# Tuning a helical minibinder against a Streptomyces DUF234 protein

The starting design is a 64-residue minibinder that lays two helices across a largely helical surface of its target, a DUF234 domain-containing protein from Streptomyces.

Target sequence: MAGGDRTSGGIASAVGRKATDISLPLSVLKNCGLLTVEPDAFRANRTTYHVAEPLITFHHAVVRPETALLSRRRGAARMWEHSRATFLSKVVGPHFERLCREWVEWHADPATFGGMPIQVASGTVADPVNRTALEADVVVHGAIGQDQGILLSVGEAKWHKVMNLGHLQRLRRILELLEARGVDTRHARPACYSGAGFDAELRAAESRGEVVLVDLQRLYHGS

Starting design: MTEKERKQKLLAEMRREGKIFFNDIYRGLKAEGSSEETLADVEDIAQAYFSLLSMIEAQVAAMN

Predicted structure:
Amino acid sequence: MAGGDRTSGGIASAVGRKATDISLPLSVLKNCGLLTVEPDAFRANRTTYHVAEPLITFHHAVVRPETALLSRRRGAARMWEHSRATFLSKVVGPHFERLCREWVEWHADPATFGGMPIQVASGTVADPVNRTALEADVVVHGAIGQDQGILLSVGEAKWHKVMNLGHLQRLRRILELLEARGVDTRHARPACYSGAGFDAELRAAESRGEVVLVDLQRLYHGS
Amino acid sequence: MTEKERKQKLLAEMRREGKIFFNDIYRGLKAEGSSEETLADVEDIAQAYFSLLSMIEAQVAAMN
Repeated sequence: MAGGDRTSGGIASAVGRKATDISLPLSVLKNCGLLTVEPDAFRANRTTYHVAEPLITFHHAVVRPETALLSRRRGAARMWEHSRATFLSKVVGPHFERLCREWVEWHADPATFGGMPIQVASGTVADPVNRTALEADVVVHGAIGQDQGILLSVGEAKWHKVMNLGHLQRLRRILELLEARGVDTRHARPACYSGAGFDAELRAAESRGEVVLVDLQRLYHGS
Repeated sequence: MTEKERKQKLLAEMRREGKIFFNDIYRGLKAEGSSEETLADVEDIAQAYFSLLSMIEAQVAAMN
């Protein structure tokens, strides 16, 4: 019942490890080979590994429980609104962000960023004036000639939204905050990655060299 | 059961249950008078779910 819960068999045994503050036993997910991992030793992992955990979580939290009962009762519209929002925010969005980072690391033409990408990750910068933090989905550090550790790009990834100048302004704000903290941003290029495209104003900014734009076709085919 | 076979069984269950879930949602929305745009949206999201599932299935199938 509660003990046979969500941890029948393998999951229950993994809880015995001394990972004292882990509410979900990460070791069990790792043993199943479905855990999305971030250490550098796993940078050769394919994007598919990174999506497995969120999709399985969505299935167990939404698909399985509601299939048996609630759909038959009523409220399909409310259930769909919740299920759709959860899937897009918890599965598709994070997966798209990881695809974009993988593309930068393994597939993008180095000319895209004016240097060789070496480390690609997400990043967060504090905004003390507004008492908040801003996250960049795709942060690229790399080399220009003999100079290493150069910030080459900060980027935002949106799967289902046509990106606009507001997204570019947000990236410029991130660069301002980084510069205020002493980061050398002279070589940093803002980048927008979209599954739904870019509006005319953002395209015009691209033609002026103010932003790098990466659409699905570019992500799928490289360069 | 090998770890590969265990993963394949999990993915097969997810595929079967996903089909039931999206069909039930679609029929429920249709019965409630939802727009064709909403019904098409269900189909698009279902396609995304099954496309991602297929990617994972292919990766597990390639395991040694």

On the binder's first helix, M14 rests on target L55, I56 and H59, F21 lies against target V63, E66 and T67, and F22, I25 and L29 gather around target W80. On the second helix, I45, A48 and Y49 meet target F87, while L52, L53 and I56 cover the region of target V51 and L55. Salt bridges join binder E13 and E17 to target R64, and binder D41 to target R84.

All structures and effects on binding described here come from a computer model, not from measurement. Each variant is built on the working design, the best so far, and compared with it.

## 1. F21->D

Changing F21->D gives a far poorer predicted binder. The phenylalanine ring on the first helix lies against target V63, E66 and T67, and with aspartate in its place the model cannot position the binder reliably. A short, charged side chain probably leaves that surface uncovered and is costly to pull out of water. The starting design remains the working design.

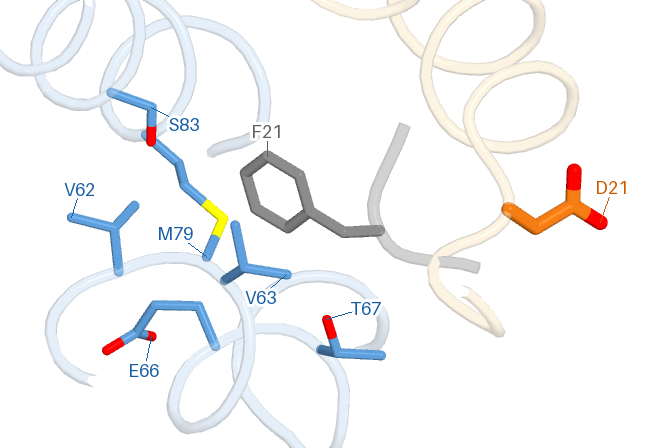
F21->D laid onto the earlier pose, with the old side chain gray, the new one orange, and target residues including V63, E66 and T67 blue. In every panel, a dashed line is a polar contact in that particular model; the text counts only contacts that most of the models share.

## 2. I45->K and Y49->W

With I45->K and Y49->W together, predicted binding is much weaker. Binder I45 normally sits among target W80, F87 and L88, while Y49 touches target L55, F58 and F87 and hydrogen bonds to H59. The variant has no trustworthy pose to inspect. A charge in a hydrophobic cluster, an oversized ring, or both could be responsible, and neither change is kept.

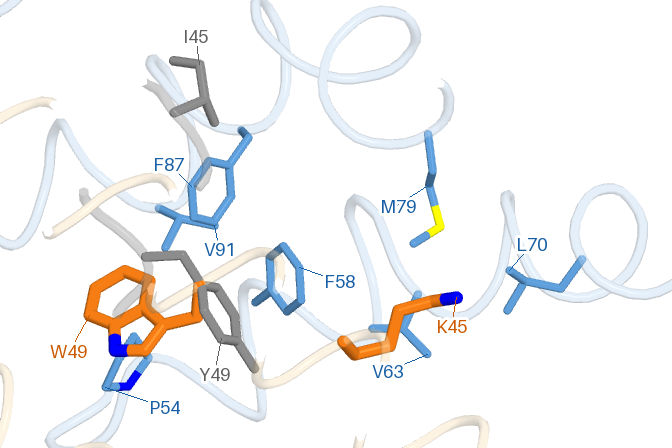
Y49->W and I45->K, with target residues including F58, M79, F87 and V91.

## 3. Y49->Q

The single change Y49->Q makes the design far less likely to bind, by the model. No dependable placement emerges once the tyrosine is gone. Glutamine can still form hydrogen bonds, but it has no broad ring to set against target L55, F58 and F87, which suggests that nonpolar packing is much of this position's job. Y49 stays.

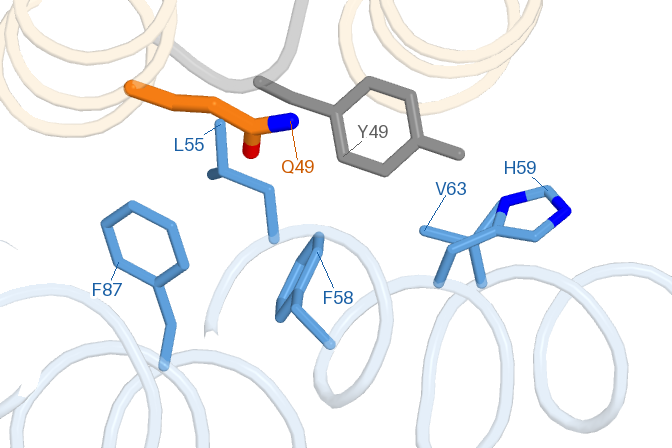
Y49->Q beside target L55, F58, H59, V63 and F87.

## 4. F21->L and I56->Y

The variant carrying F21->L and I56->Y is a poorer predicted binder. Leucine keeps the contact with target V63 but no longer reaches E66 or T67, and tyrosine trades target V51 and A52 for H95. The binder shifts, separating its Y49 from target H59 and its L52 from target V51. Reduced coverage at one position and extra bulk at the other are both plausible causes, and both changes are dropped.

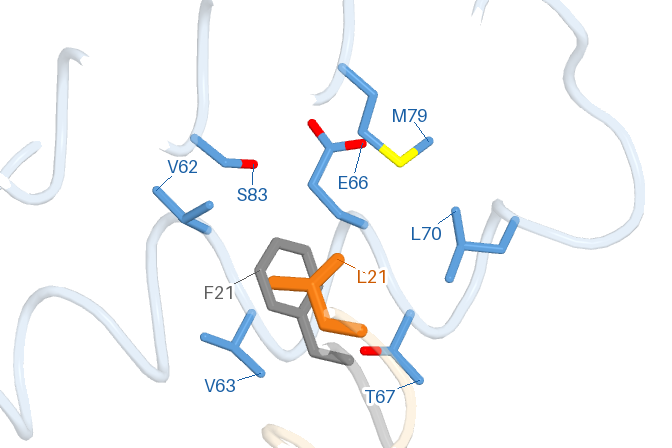
F21->L, with target residues including V62, V63, E66 and T67.

## 5. E17->N and D24->N

Combining E17->N and D24->N yields a better predicted binder. N17 keeps the hydrogen bond to target H59 but gives up the salt bridge to R64. N24 settles against target L70, whereas the aspartate only grazed T67. In the adjusted pose, binder F21 gains target V62 and binder E13 gains H59, though some contacts go, including the hydrogen bond from binder Y49 to H59.

Neutral amides may be easier than carboxylates to tuck against this surface, but the effect cannot be assigned to either change alone. Both enter the working design.

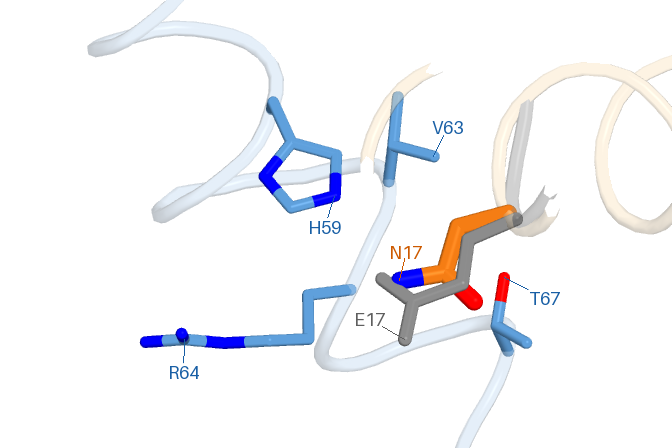
E17->N, with the old binder laid onto the new pose, near target H59, V63, R64 and T67.

## 6. E32->F

Predicted binding is weaker after E32->F. The glutamate hydrogen bonds to the backbone of target A76 and A77, while phenylalanine finds no lasting partner and the binder moves. These alanines begin a target helix, where exposed backbone NH groups welcome a carboxylate. The likely loss is this helix cap, which a phenyl ring cannot supply. E32 is retained.

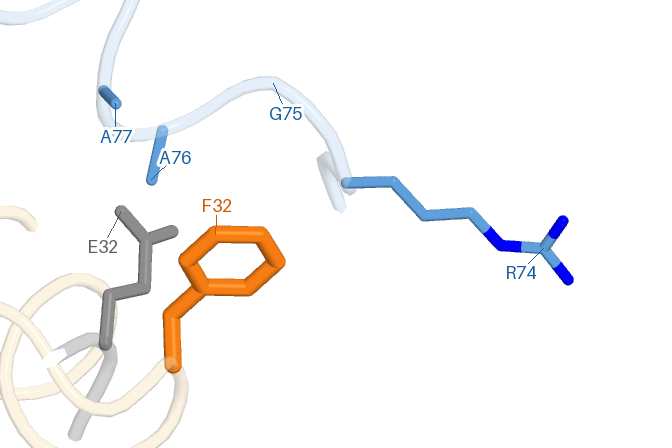
E32->F beside target R74, G75, A76 and A77.

## 7. D41->L and I56->Y

Together, D41->L and I56->Y leave the design much less likely to bind, by the model. The salt bridge to target R84 disappears, and L41 turns up beside target V92, H95 and W159. Position 56 moves from target E53 and L55 to A52.

The first helix is disturbed too, with binder F22 leaving target W80 and binder L29 leaving A76 and A77. The salt bridge may help hold the binder in register, although tyrosine at 56 also appears in variant 4 and could share the blame. Neither change is carried forward.

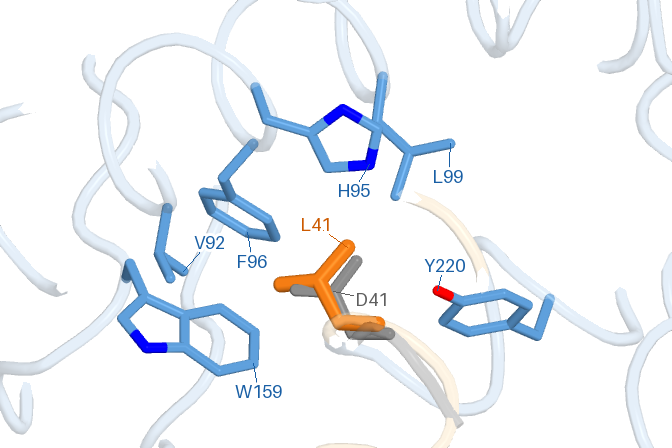
D41->L, with the old binder laid onto the new pose, near target V92, H95, F96 and W159.

## 8. A48->I

With A48->I, predicted binding is stronger. Alanine touches only target F87, whereas isoleucine also reaches target L26 and L29. As the pose adjusts, binder I45 regains target L88, L52 regains target V51 in place of L55, and I56 exchanges target E53 for T48. The larger, branched side chain appears to fill a hydrophobic space that a methyl group leaves open. I48 joins the working design.

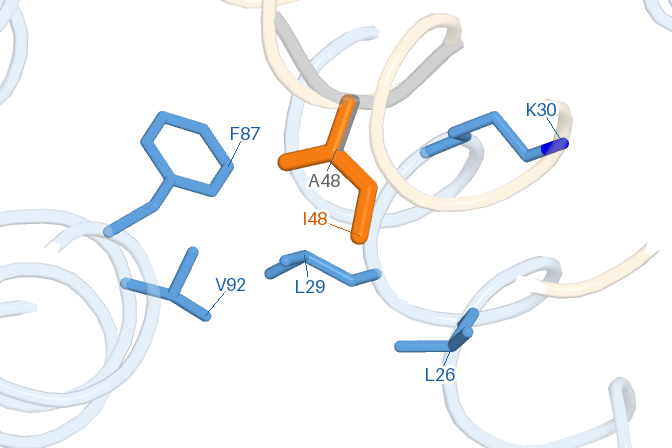
A48->I, with the old binder laid onto the new pose, among target L26, L29, K30, F87 and V92.

## 9. A40->Q and I48->K

The pair A40->Q and I48->K produces a much poorer predicted binder. Position 40 makes no consistent contact before or after. Lysine at 48 abandons target L26, L29 and F87 for W159, and binder L52 and I56 come away from target V51. The contacts point toward a charge being unwelcome in the hydrophobic space, though the pairing prevents a firm attribution. The working design keeps A40 and I48.

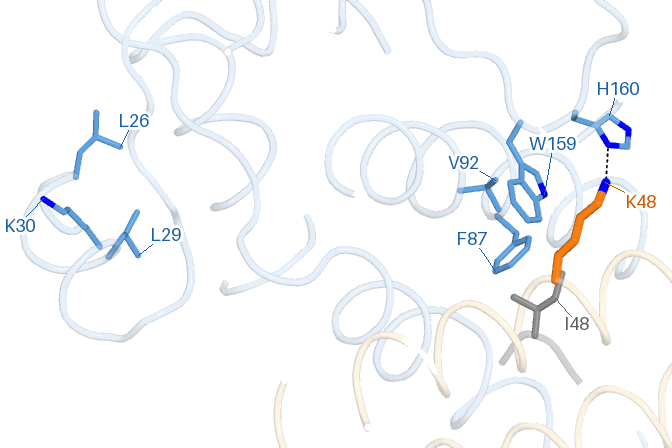
I48->K, with target residues including L26, L29, F87 and W159.

## 10. Y49->L

By the model, Y49->L makes the design less likely to bind. Leucine touches the same target residues as tyrosine, L55, F58 and F87, yet the binder shifts. Its I56 loses target T48 and V51, and its Q59 loses a hydrogen bond to the backbone of target N45. Alongside the glutamine result, this suggests that hydrophobicity goes only part of the way and that tyrosine's size and shape also matter. The change is set aside.

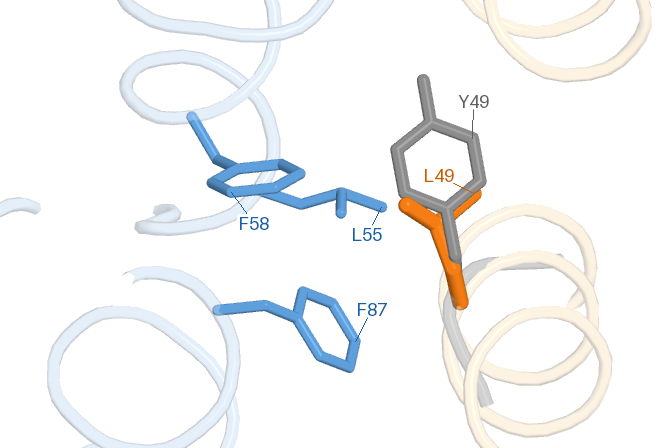
Y49->L, with the old binder laid onto the new pose, against target L55, F58 and F87.

## 11. I45->L and I48->W

Predicted binding weakens with I45->L and I48->W. L45 keeps target W80, F87 and L88 and adds R84. W48 stays on target F87 but swaps L26 and L29 for V92, H95 and W159, and binder L52 and I56 again lose target V51. Tryptophan may be too large for the space isoleucine fills, although a cost from the leucine cannot be excluded. Both isoleucines stay.

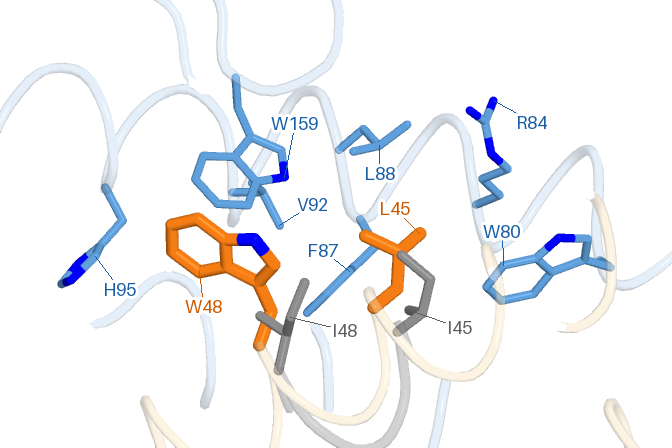
I48->W and I45->L, with target residues including W80, F87, L88, H95 and W159.

## 12. L53->R and E57->N

Introducing L53->R and E57->N gives a far poorer predicted binder. Leucine rests on target L55, which arginine hardly brushes, and position 57 has no stable partner in either form. Farther away, binder I25 loses target M79 and binder Q59 loses target N45 and Y49. Replacing nonpolar cover on L55 with a charge is the more evident explanation, but it is not tested alone. Neither change is adopted.

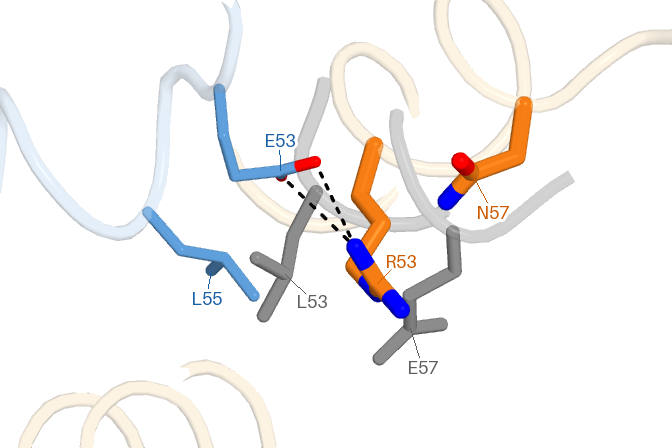
L53->R and E57->N, with the old binder laid onto the new pose, near target E53 and L55.

## 13. F21->R and E43->T

After F21->R and E43->T, predicted binding is far weaker. Phenylalanine covers target V62, V63 and E66, while arginine hydrogen bonds to the V62 backbone and touches V63 and A68. Binder E13, I20 and F22 lose their respective holds on target R64, T67 and W80. Position 43 gives up only a glancing contact with target R17. The new hydrogen bond apparently cannot make up for a displaced first helix, and the working design is unchanged.

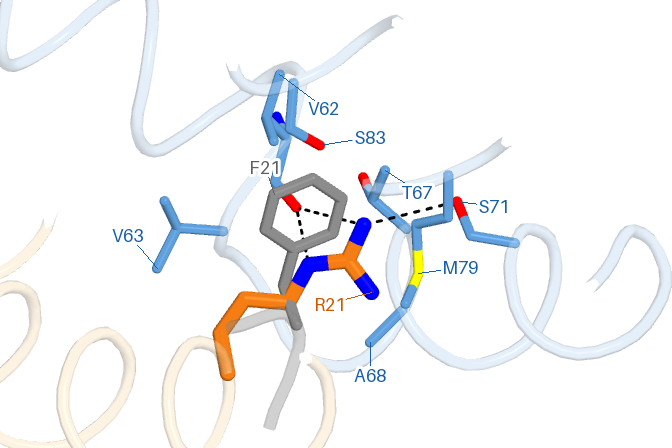
F21->R, with target residues including V62, V63, T67 and A68.

## 14. L52->T

On its own, L52->T makes the design much less likely to bind, by the model. Leucine contacts target V51, whereas threonine sits by target C32 and L55. The binder slides toward target L34, taking its I56 off target T48 and V51 and its I45 off L88. Threonine is shorter, more polar and less suited to a helix, any of which might unseat this segment. L52 is kept.

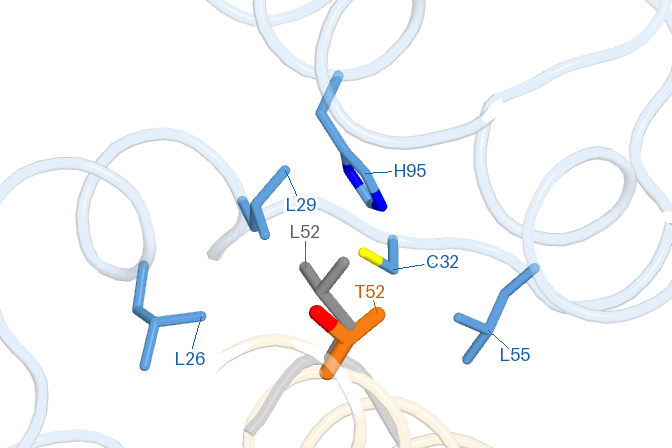
L52->T, with the old binder laid onto the new pose, near target L29, C32, L55 and H95.

## 15. L10->E and V42->L

The variant with L10->E and V42->L is more likely to bind, by the model. Each position keeps its partner, target I56 for E10 and target W80 for L42. With a shift in pose, binder Q47 gains target L26, while binder Q59 loses its hydrogen bond to the backbone of target N45. Leucine favors helices more than valine does, which could help, but the contacts do not clearly explain the result. Both changes pass into the working design.

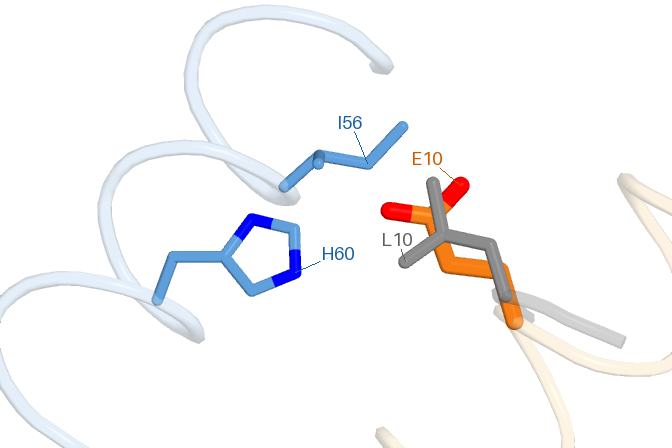
L10->E beside target I56 and H60.

## 16. M55->S

Changing M55->S results in a poorer predicted binder. Methionine stretches to target K30 and T48, while serine makes no persistent contact. The overall pose holds, so the cost is probably local: a long, flexible side chain can lie along the nonpolar parts of lysine and threonine, and serine falls short of them. M55 remains.

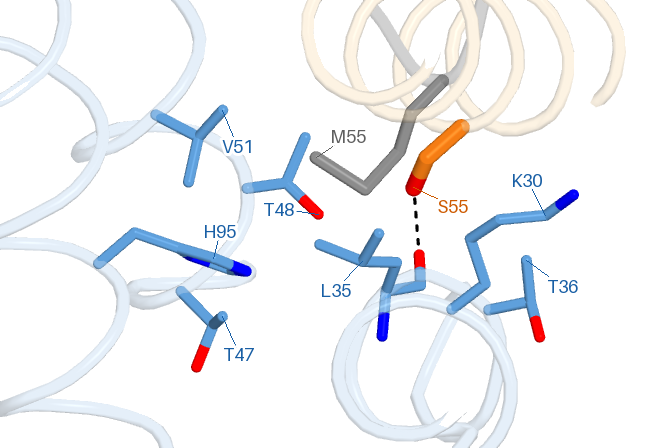
M55->S, with target residues including K30, L35, T48 and V51.

## 17. E43->Q and M55->Y

With E43->Q and M55->Y, predicted binding is weaker. Position 43 loses its contact with target G10. Tyrosine leaves target K30 and T48 for L35, T36 and T47, and the binder moves. A rigid ring may fit less readily than methionine, though either change could contribute. Neither is kept.

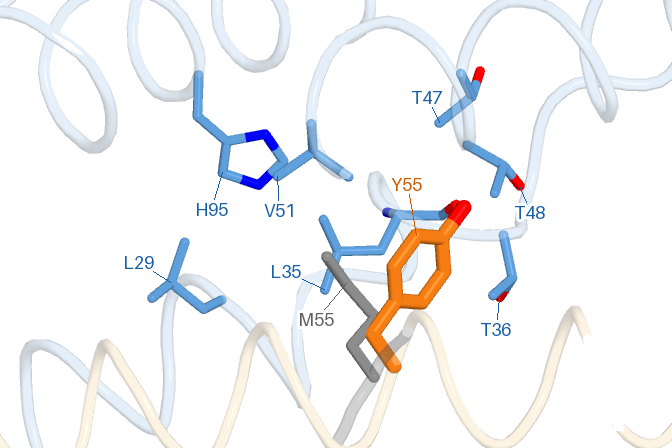
M55->Y, with target residues including L35, T36, T47 and T48.

## The resulting design

The best design overall is variant 15, which carries L10->E, E17->N, D24->N, V42->L and A48->I. It is a far better predicted binder than the start, and the model is confident in its interface.

Final sequence: MTEKERKQKELAEMRRNGKIFFNNIYRGLKAEGSSEETLADLEDIAQIYFSLLSMIEAQVAAMN

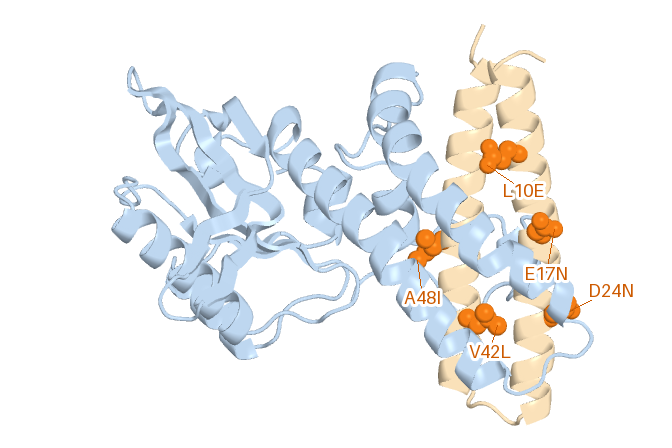
The whole final complex, with the target pale blue, the binder pale orange, and side chains that differ from the start as orange spheres.

## What this target wants from a binder

The predictions favor a closely fitted hydrophobic face on the second helix. I45 sits among target W80, F87 and L88, I48 reaches target L26 and L29, and Y49 covers target L55, F58 and F87. Isoleucine at 48 is the only gain traced to a single change, and tyrosine at 49 outperforms both leucine and glutamine. Farther along, the model favors designs with L53 on target L55, M55 on target K30 and T48, and I56 near target V51. It also strongly prefers leucine to threonine at 52, even though L52 is not among the final pose's contacts.

On the first helix, the favored arrangement places the ring of F21 against target V62, V63 and E66, with F22, I25 and L29 around target W80, joined by L42 from the second helix. Acidic residues appear useful where E32 caps the target backbone at A76 and A77, and possibly where D41 pairs with target R84. Not every salt bridge is needed, since neutral asparagines at 17 and 24 are preferred as a pair.

The predictions argue against putting charge on the hydrophobic face at 21 and, on the evidence of paired changes only, at 45, 48 and 53. They also disfavor small polar residues at 52 and 55. Bulk is no substitute for fit: every variant with tryptophan at 48 or 49, or tyrosine at 55 or 56, is a poorer predicted binder, though each carries a second change as well.